# Fitting a minibinder to a mycobacterial anti-sigma-factor antagonist

How do you grip a surface where aromatic rings and a proline lie among acidic side chains and exposed backbone? Covering the greasy parts is favorable, but every polar group that loses its water needs a new partner. That is the problem posed by our target, an anti-sigma-factor antagonist from Mycobacteriaceae.

Here is the target: MNRYGNPVFDCNGARLRAQSRRLATVVTISGEVDMVNVDRVTKHARRYVLAATSVVLDLSGVLHMDDHGLALLRAFDEDCAETGQDWVLIPSDAVIDVLAGTRDAYPIAGSVPEALNYFADETQRRRTLLLPLLSKSA

And here is our starting minibinder, 64 residues long: NLANRPYTLLEAVMFIYKLGRRARGGDTRLSEEEKIILRAILRQFSGDLSDSRIEFARAILAAN

Folding the sequences together gives this model.
């Protein structure tokens, strides 16, 4: 919140906040992401990627994005690939429109709860895999 | 127990995305388990997956 508990980064028409959850960090960006602000938004969002093991990039509140805004997504994909982190994108209609035929480059979910459920299932699955290695295999 | 677990579409997409990320790093090898899972994903989700994801999945299977 903007009252000192959950800082909000305001950047030329975009607002960004991050919330640590048990299984992932939810990075939420709302407003506009375009040529004016994408470099600053990306730099700030990237800090949260480096601090988390799994990330939900929630762009459902992005009401306008231009082609320059796609650099945010490319940077996220590249950073997560380098660190080995998993991430999921929650797009708005505006984001889908700009992505057009390239939306398949990224893992998209319909909602933050859907993405968090995926990460919860992955954590449980990793624990289950360890048990077969210790006791038996299929 | 690969034959008994229905995947969600997001799980299928993430499985393919991670293989793509590995392939971009130069590693196109699949374990026998990964081949079984990927074939099951294609069987179950071919109508819901994009052409590019299907093409990638088929290409990496053919290389293995």

Every structure is computed rather than measured, as is every verdict on whether binding rises, falls or holds.

The binder's first helix lays L10, V13, M14 and Y17 across the target surface around Y118, P107 and W87. Farther along, K18 and R21 pair with target D86, and R24 with target D77. Binder S50, S52 and R53 gather around target D104. We compare each design with the best so far, the baseline. Replacements are always in the binder, and any residue numbered above 64 is the target's.

## 1. R21F

As a variant of the baseline, R21F is predicted to be a far weaker binder. In the first helix, R21 rests against target A81, hydrogen-bonds to the Q85 backbone and forms a salt bridge with D86. Phenylalanine can supply neither polar interaction, which may be why the model finds no convincing way to dock it.

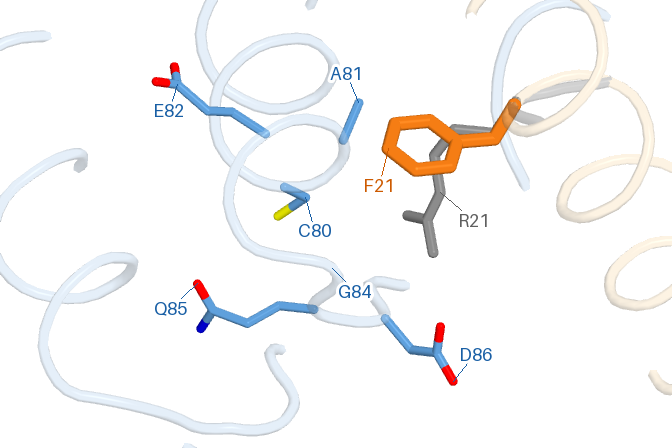
R21F laid onto the earlier pose near target A81, Q85 and D86, with the old side chain gray, the new one orange and target residues blue. Each close-up shows one of several predicted models, with close polar atoms joined by dashes; the text goes by what most predictions agree on, which may be fewer bonds.

## 2. E11D and R21K

With E11D and R21K, the binder is expected to bind about as tightly as before. Lysine keeps arginine's contacts with target A81, Q85 and D86, suggesting that either flexible, positive donor can serve. Earlier in the helix, D11 still touches target Y118 and no longer sits close to the like charge of D121. With no net gain, we keep the baseline.

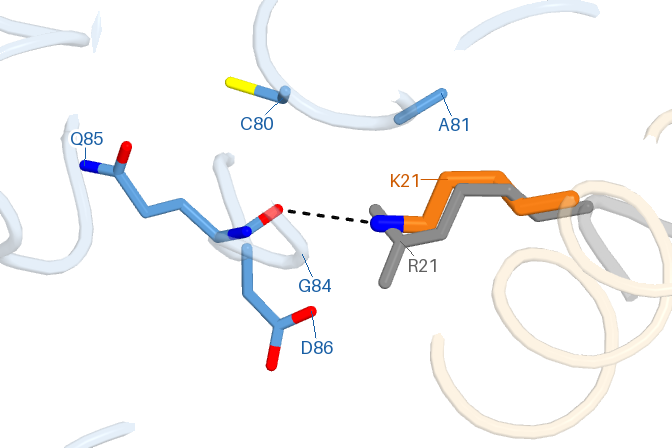
R21K beside target A81, Q85 and D86.

## 3. E11R and R24N

If we make E11R and R24N, the prediction is that the binder binds about equally well. R11 gains a salt bridge with target E122 but also approaches the positive R125. At the helix's other end, N24 gives up the bridge to D77, and binder Y17 stops packing against W87. Gains and losses may cancel, or each may simply be small.

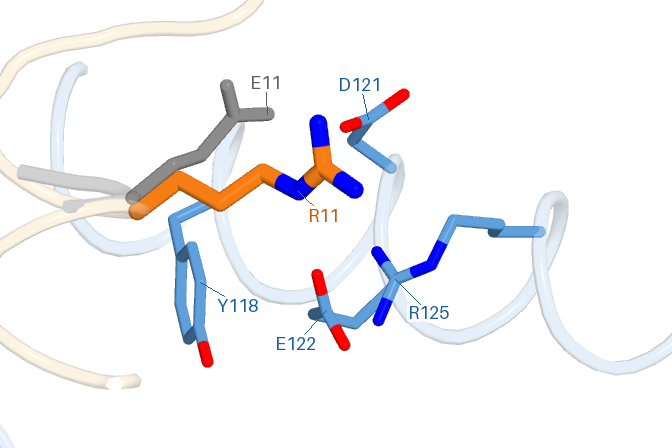
E11R among target Y118, D121, E122 and R125.

## 4. L10H

Apply L10H, and predicted binding goes down sharply. This first-helix leucine lies against target E114 and Y118, whereas the histidine variant has no reliable bound structure. A flat, polar ring is probably a poor substitute for a branched hydrocarbon here.

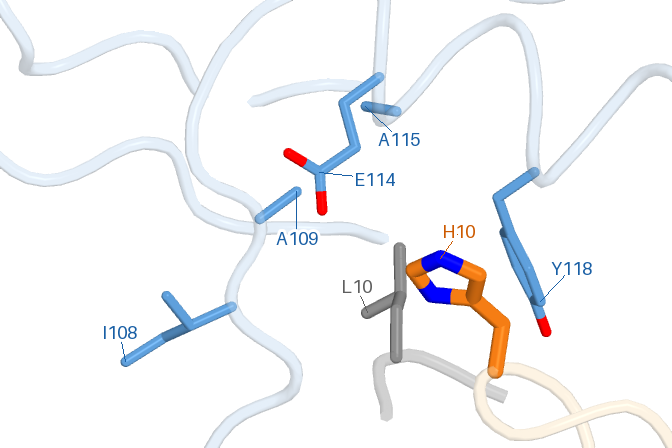
L10H near target A109, E114 and Y118.

## 5. R21M and R53A

With R21M and R53A, the modelled binder holds the target far less firmly. R53, in the third helix, pairs with target D104 and hydrogen-bonds to the backbone of D104 and Y106, much as R21 works around D86. Neither new side chain can do that job, and the model cannot place the binder with confidence. We cannot divide the blame between them.

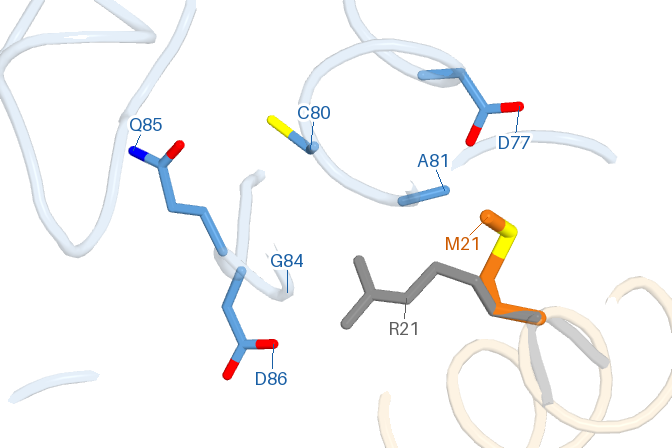
R21M laid onto the earlier pose, near target A81, Q85 and D86.

## 6. L10M and R53L

Swapping in L10M and R53L is predicted to leave a weaker binder. The pose shifts, with M10 touching target V88, A109 and Y118 but no longer E114. L53 still leans on D104, without arginine's salt bridge or backbone hydrogen bonds. Those polar losses are a plausible cause, though the methionine may contribute.

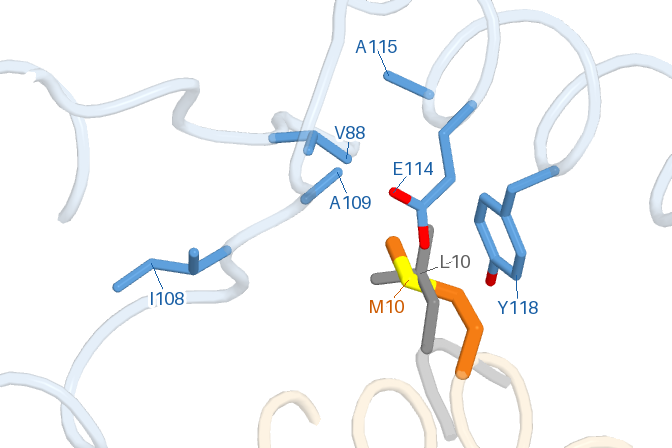
L10M among target V88, A109, E114 and Y118.

## 7. L10Y

The L10Y variant is computed to be a much weaker binder than the baseline. As with histidine, no trustworthy complex emerges. Both rings fare badly as single replacements, so the space beside target Y118 seems to prefer an aliphatic shape.

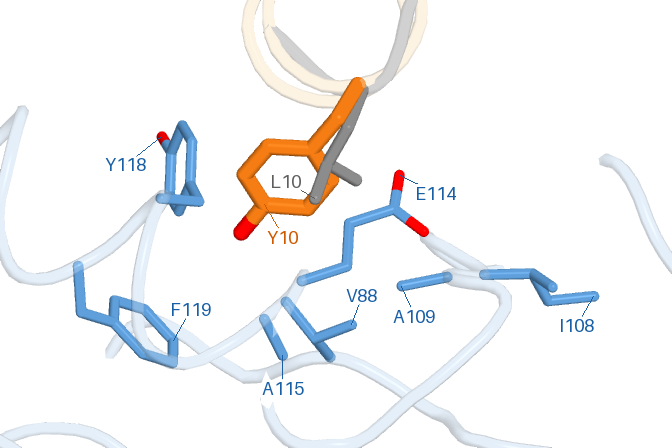
L10Y laid onto the earlier pose, near target V88, A109, E114 and Y118.

## 8. L9R

With L9R, the binder is expected to bind more tightly, and this becomes our baseline. The contacts don't explain it. Neither side chain at this first-helix position steadily touches the target, and binder R53 even loses its hydrogen bond to the D104 backbone. Longer-range attraction to an acidic surface is one possibility.

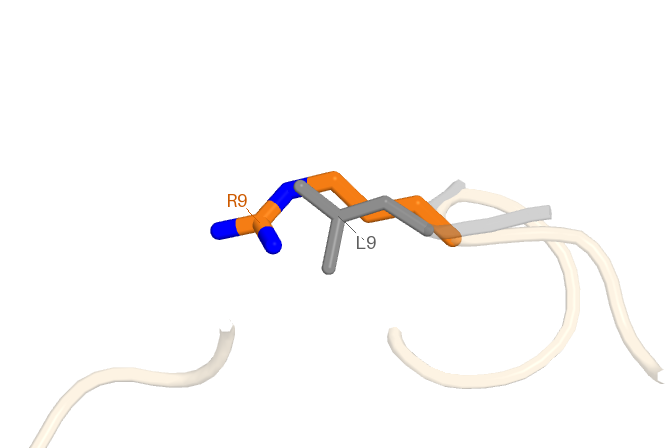
L9R, with no target residue close enough to draw.

## 9. I37L

If I37L is made, the binder is predicted to bind about equally well. In the second helix, I37 touches target L131. Leucine lets that go, while binder R53 recovers its bond to the D104 backbone. The L131 contact looks dispensable, and the baseline stays.

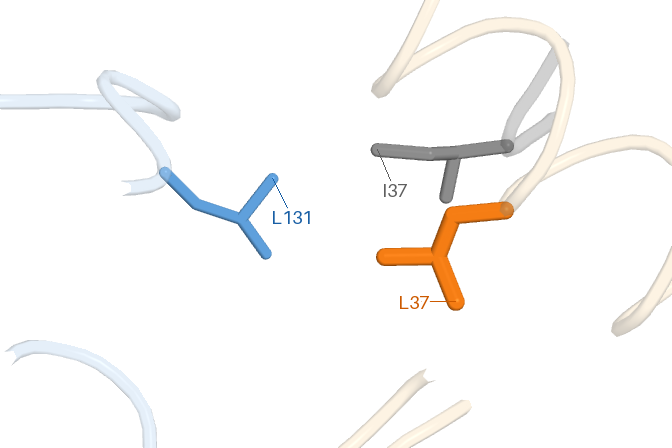
I37L beside target L131.

## 10. A57V

When we apply A57V, computed binding stays roughly flat. Neither alanine nor valine at this third-helix position keeps contact with the target. Elsewhere, binder F15 meets target L133 and K18 meets L134, but that extra packing brings no evident benefit.

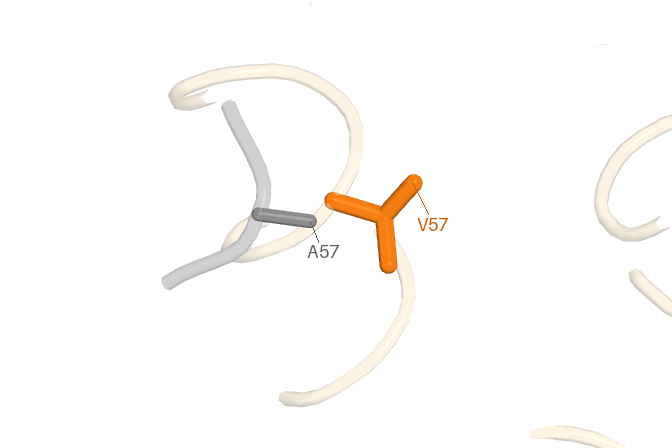
A57V, with no target residue within drawing distance.

## 11. F45R and E55R

With F45R and E55R, the modelled binder holds the target more firmly, and both join L9R in the baseline. These positions, in the second and third helices, make no steady target contact before or after.

The interface changes elsewhere. Binder R9 now forms a salt bridge with target E114 and a hydrogen bond to the I108 backbone. K18 gains packing against D86, while R5 loses a bridge to D121. Added positive charge may suit this acidic site, or the helices may settle differently, but we cannot credit either replacement alone.

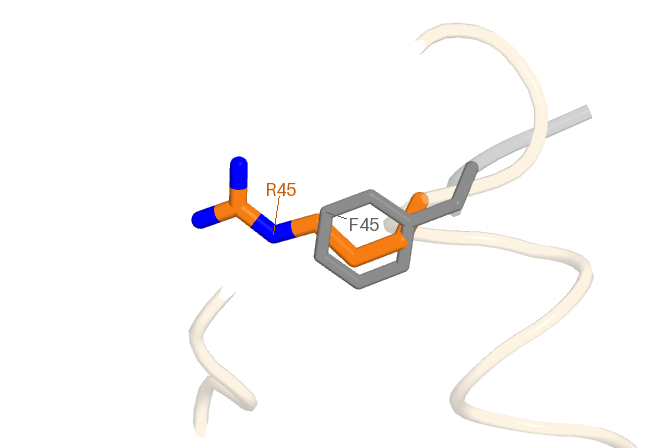
F45R, with no target residue near enough to appear.

## 12. G20M and S46P

Swapping in G20M and S46P is expected to leave an about equally good binder. M20, in the first helix, only grazes target D104, and position 46, in the second, stays out of contact. Binder E11 approaches the like-charged D121, and R53 loses the D104 backbone bond, which the baseline has regained. None of this amounts to a clear change.

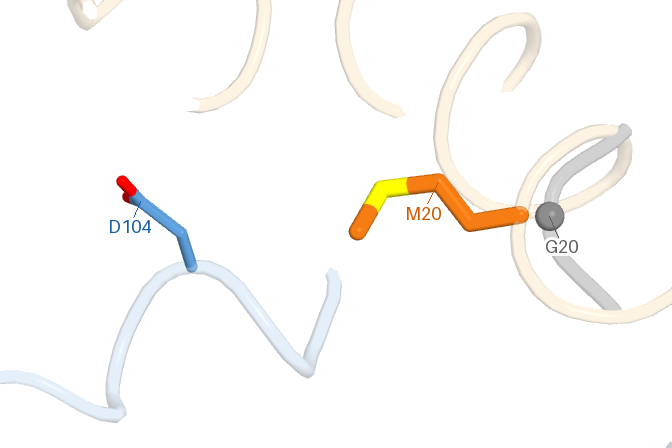
G20M beside target D104.

## 13. R5W and S50R

The variant carrying R5W and S50R is predicted to be a weaker binder. Both positions lie in loops. W5 rests on target L129 in place of R125. R50 trades serine's hydrogen bond to D104 for a salt bridge, but also presses against the positive R103, and binder K18 loses its packing on D86. Repulsion may offset the new bridge, although the tryptophan could also be responsible.

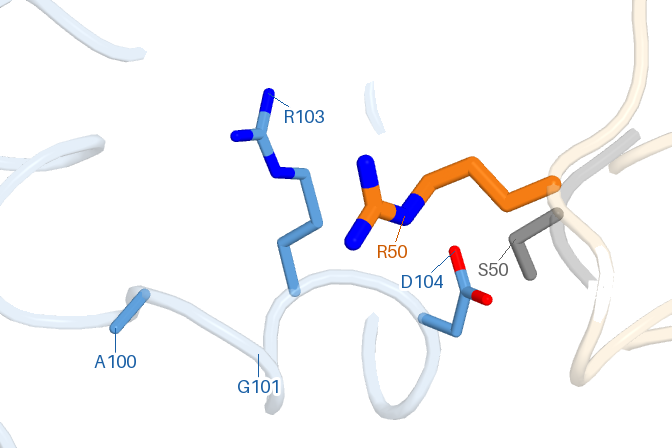
S50R near target R103 and D104.

## 14. E11D and Y17H

With E11D and Y17H, the binder is expected to bind less tightly. In mid-helix, Y17 hydrogen-bonds to target D77 and W87 and lies against W87, Y106 and P107. The smaller histidine keeps only D77 and P107. Since D11 preserves the contacts with Y118 and R125, and is tolerated in design 2, losing tyrosine is the likelier cause.

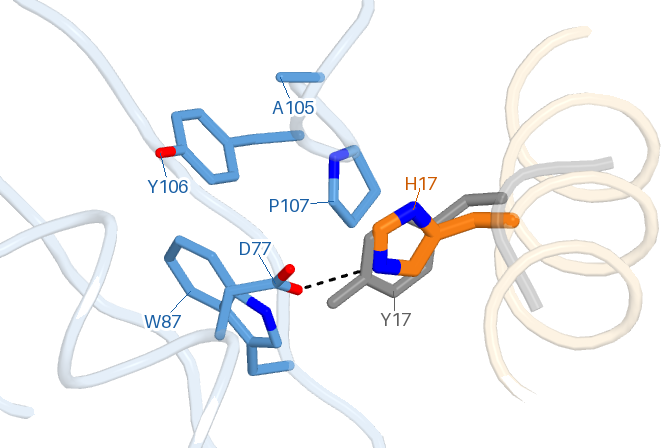
Y17H among target D77, W87, Y106 and P107.

## 15. A63L

Make A63L, and the model has the binder binding about equally well. This position, near the end of the third helix, has no lasting target contact with either side chain, so the added hydrocarbon apparently has nothing to grip.

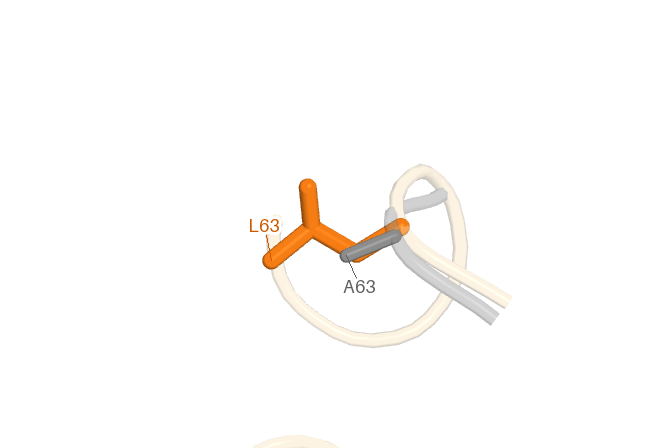
A63L, with no target residue close enough to show.

## 16. E11Y and M14F

If we apply E11Y and M14F, predicted binding falls steeply. Yet F14, in the middle of the first helix, keeps methionine's contacts with target D86, P107 and Y118 and adds W87, V88 and F119. Y11 also packs broadly, but gives up the salt bridge to R125. Meanwhile binder R9 loses its backbone bond to I108, and R5 and K18 lose packing. Perhaps the rigid rings push their neighbors out of position. Touching more of the target does not guarantee a better fit.

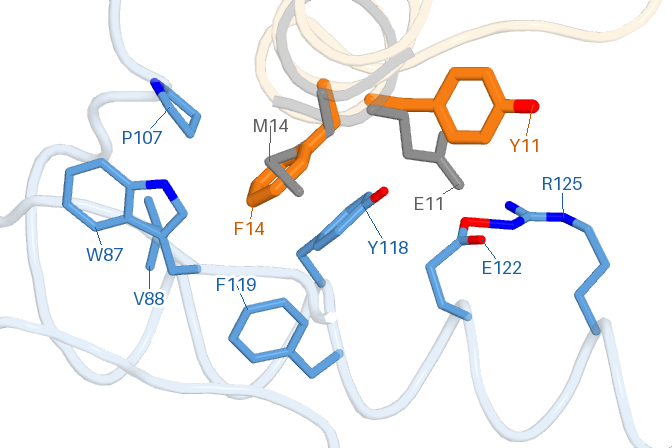
M14F and E11Y near target W87, P107, Y118, F119 and R125.

## 17. M14A and Y17L

With M14A and Y17L, the binder's computed hold is far less firm. Both original residues cover target P107. Alanine removes most of one side chain, and leucine removes the other's ring and hydroxyl. No dependable docking remains, plausibly because the pair strips the center of the interface.

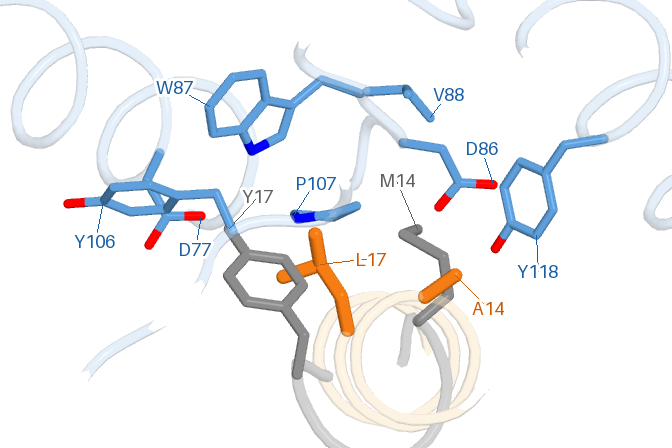
Y17L and M14A near target D77, W87, P107 and Y118.

## 18. D51E

Swapping in D51E leaves what is predicted to be a comparable binder. This third-helix residue keeps its charge and still makes no steady contact. Binder K18 nears the positive target R126, and R5 stops packing against R125, at no apparent cost.

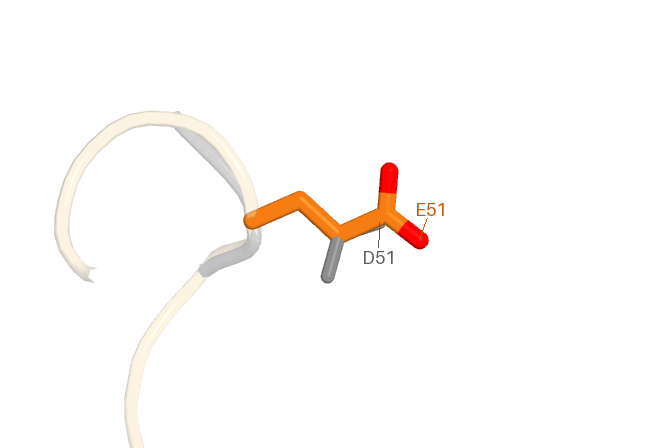
D51E, with no target residue near enough to draw.

## 19. K18Y and R53E

As a variant of the baseline, the design with K18Y and R53E is predicted to be a far weaker binder. Neither new residue stays in contact, so the salt bridges to target D86 and D104 vanish along with R53's backbone bonds. Binder S50 also lets go of D104, and E11 loses its bridge to R125. Repulsion between E53 and D104 is a reasonable suspect, but both replacements remove interactions.

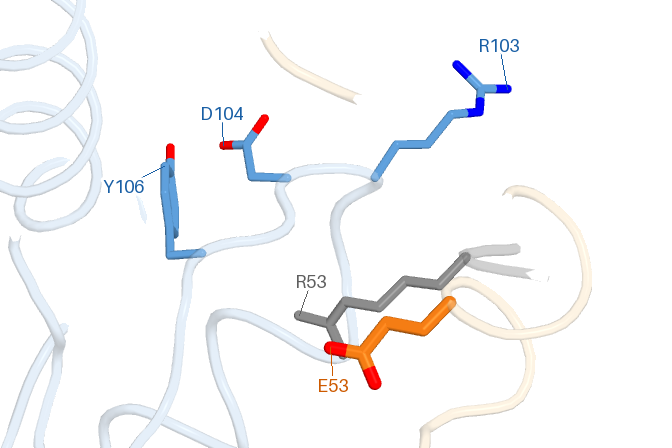
R53E near target R103, D104 and Y106.

## What this target wants

The best design is number 11, carrying L9R, F45R and E55R. It is predicted to bind far better than the start, and its interface is modelled with confidence.

Here is its sequence: NLANRPYTRLEAVMFIYKLGRRARGGDTRLSEEEKIILRAILRQRSGDLSDSRIRFARAILAAN

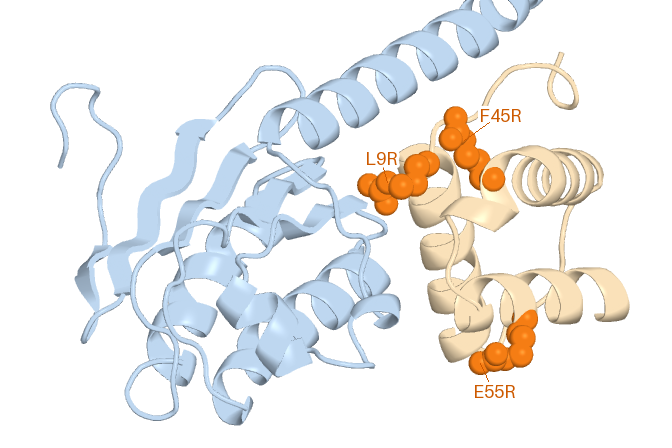
The whole final complex, with the target pale blue, the binder pale orange and the side chains changed by L9R, F45R and E55R as orange spheres.

The predictions favor a first helix with a closely fitted hydrophobic face: leucine at 10 against target Y118, V13 and a flexible methionine at 14 over P107, and tyrosine at 17 to combine packing with hydrogen bonds to D77 and W87. The evidence is cleanest for L10, since 14 and 17 change only in pairs and V13 is never varied.

Around that face, they favor positive side chains that reach acids or backbone: R9 at target E114 and I108, K18 at D86, and R53 at D104 and Y106, supported by the small donors S50 and S52. Position 21 accepts arginine or lysine, and in the best design it bonds to the Q85 backbone without bridging to D86. Positions 11 and 24 appear more forgiving. Both improvements add arginine where the old residue has no steady target contact, which hints that overall charge matters too.

The predictions argue against rings at 10 or 21. From paired replacements, they also warn against adding rings at 11 and 14 together, shrinking 14 and 17, removing the positive charges at 18 and 53, or placing arginine beside target R103. What they favor is keeping the central fit and its polar partners intact, and adding positive charge around them.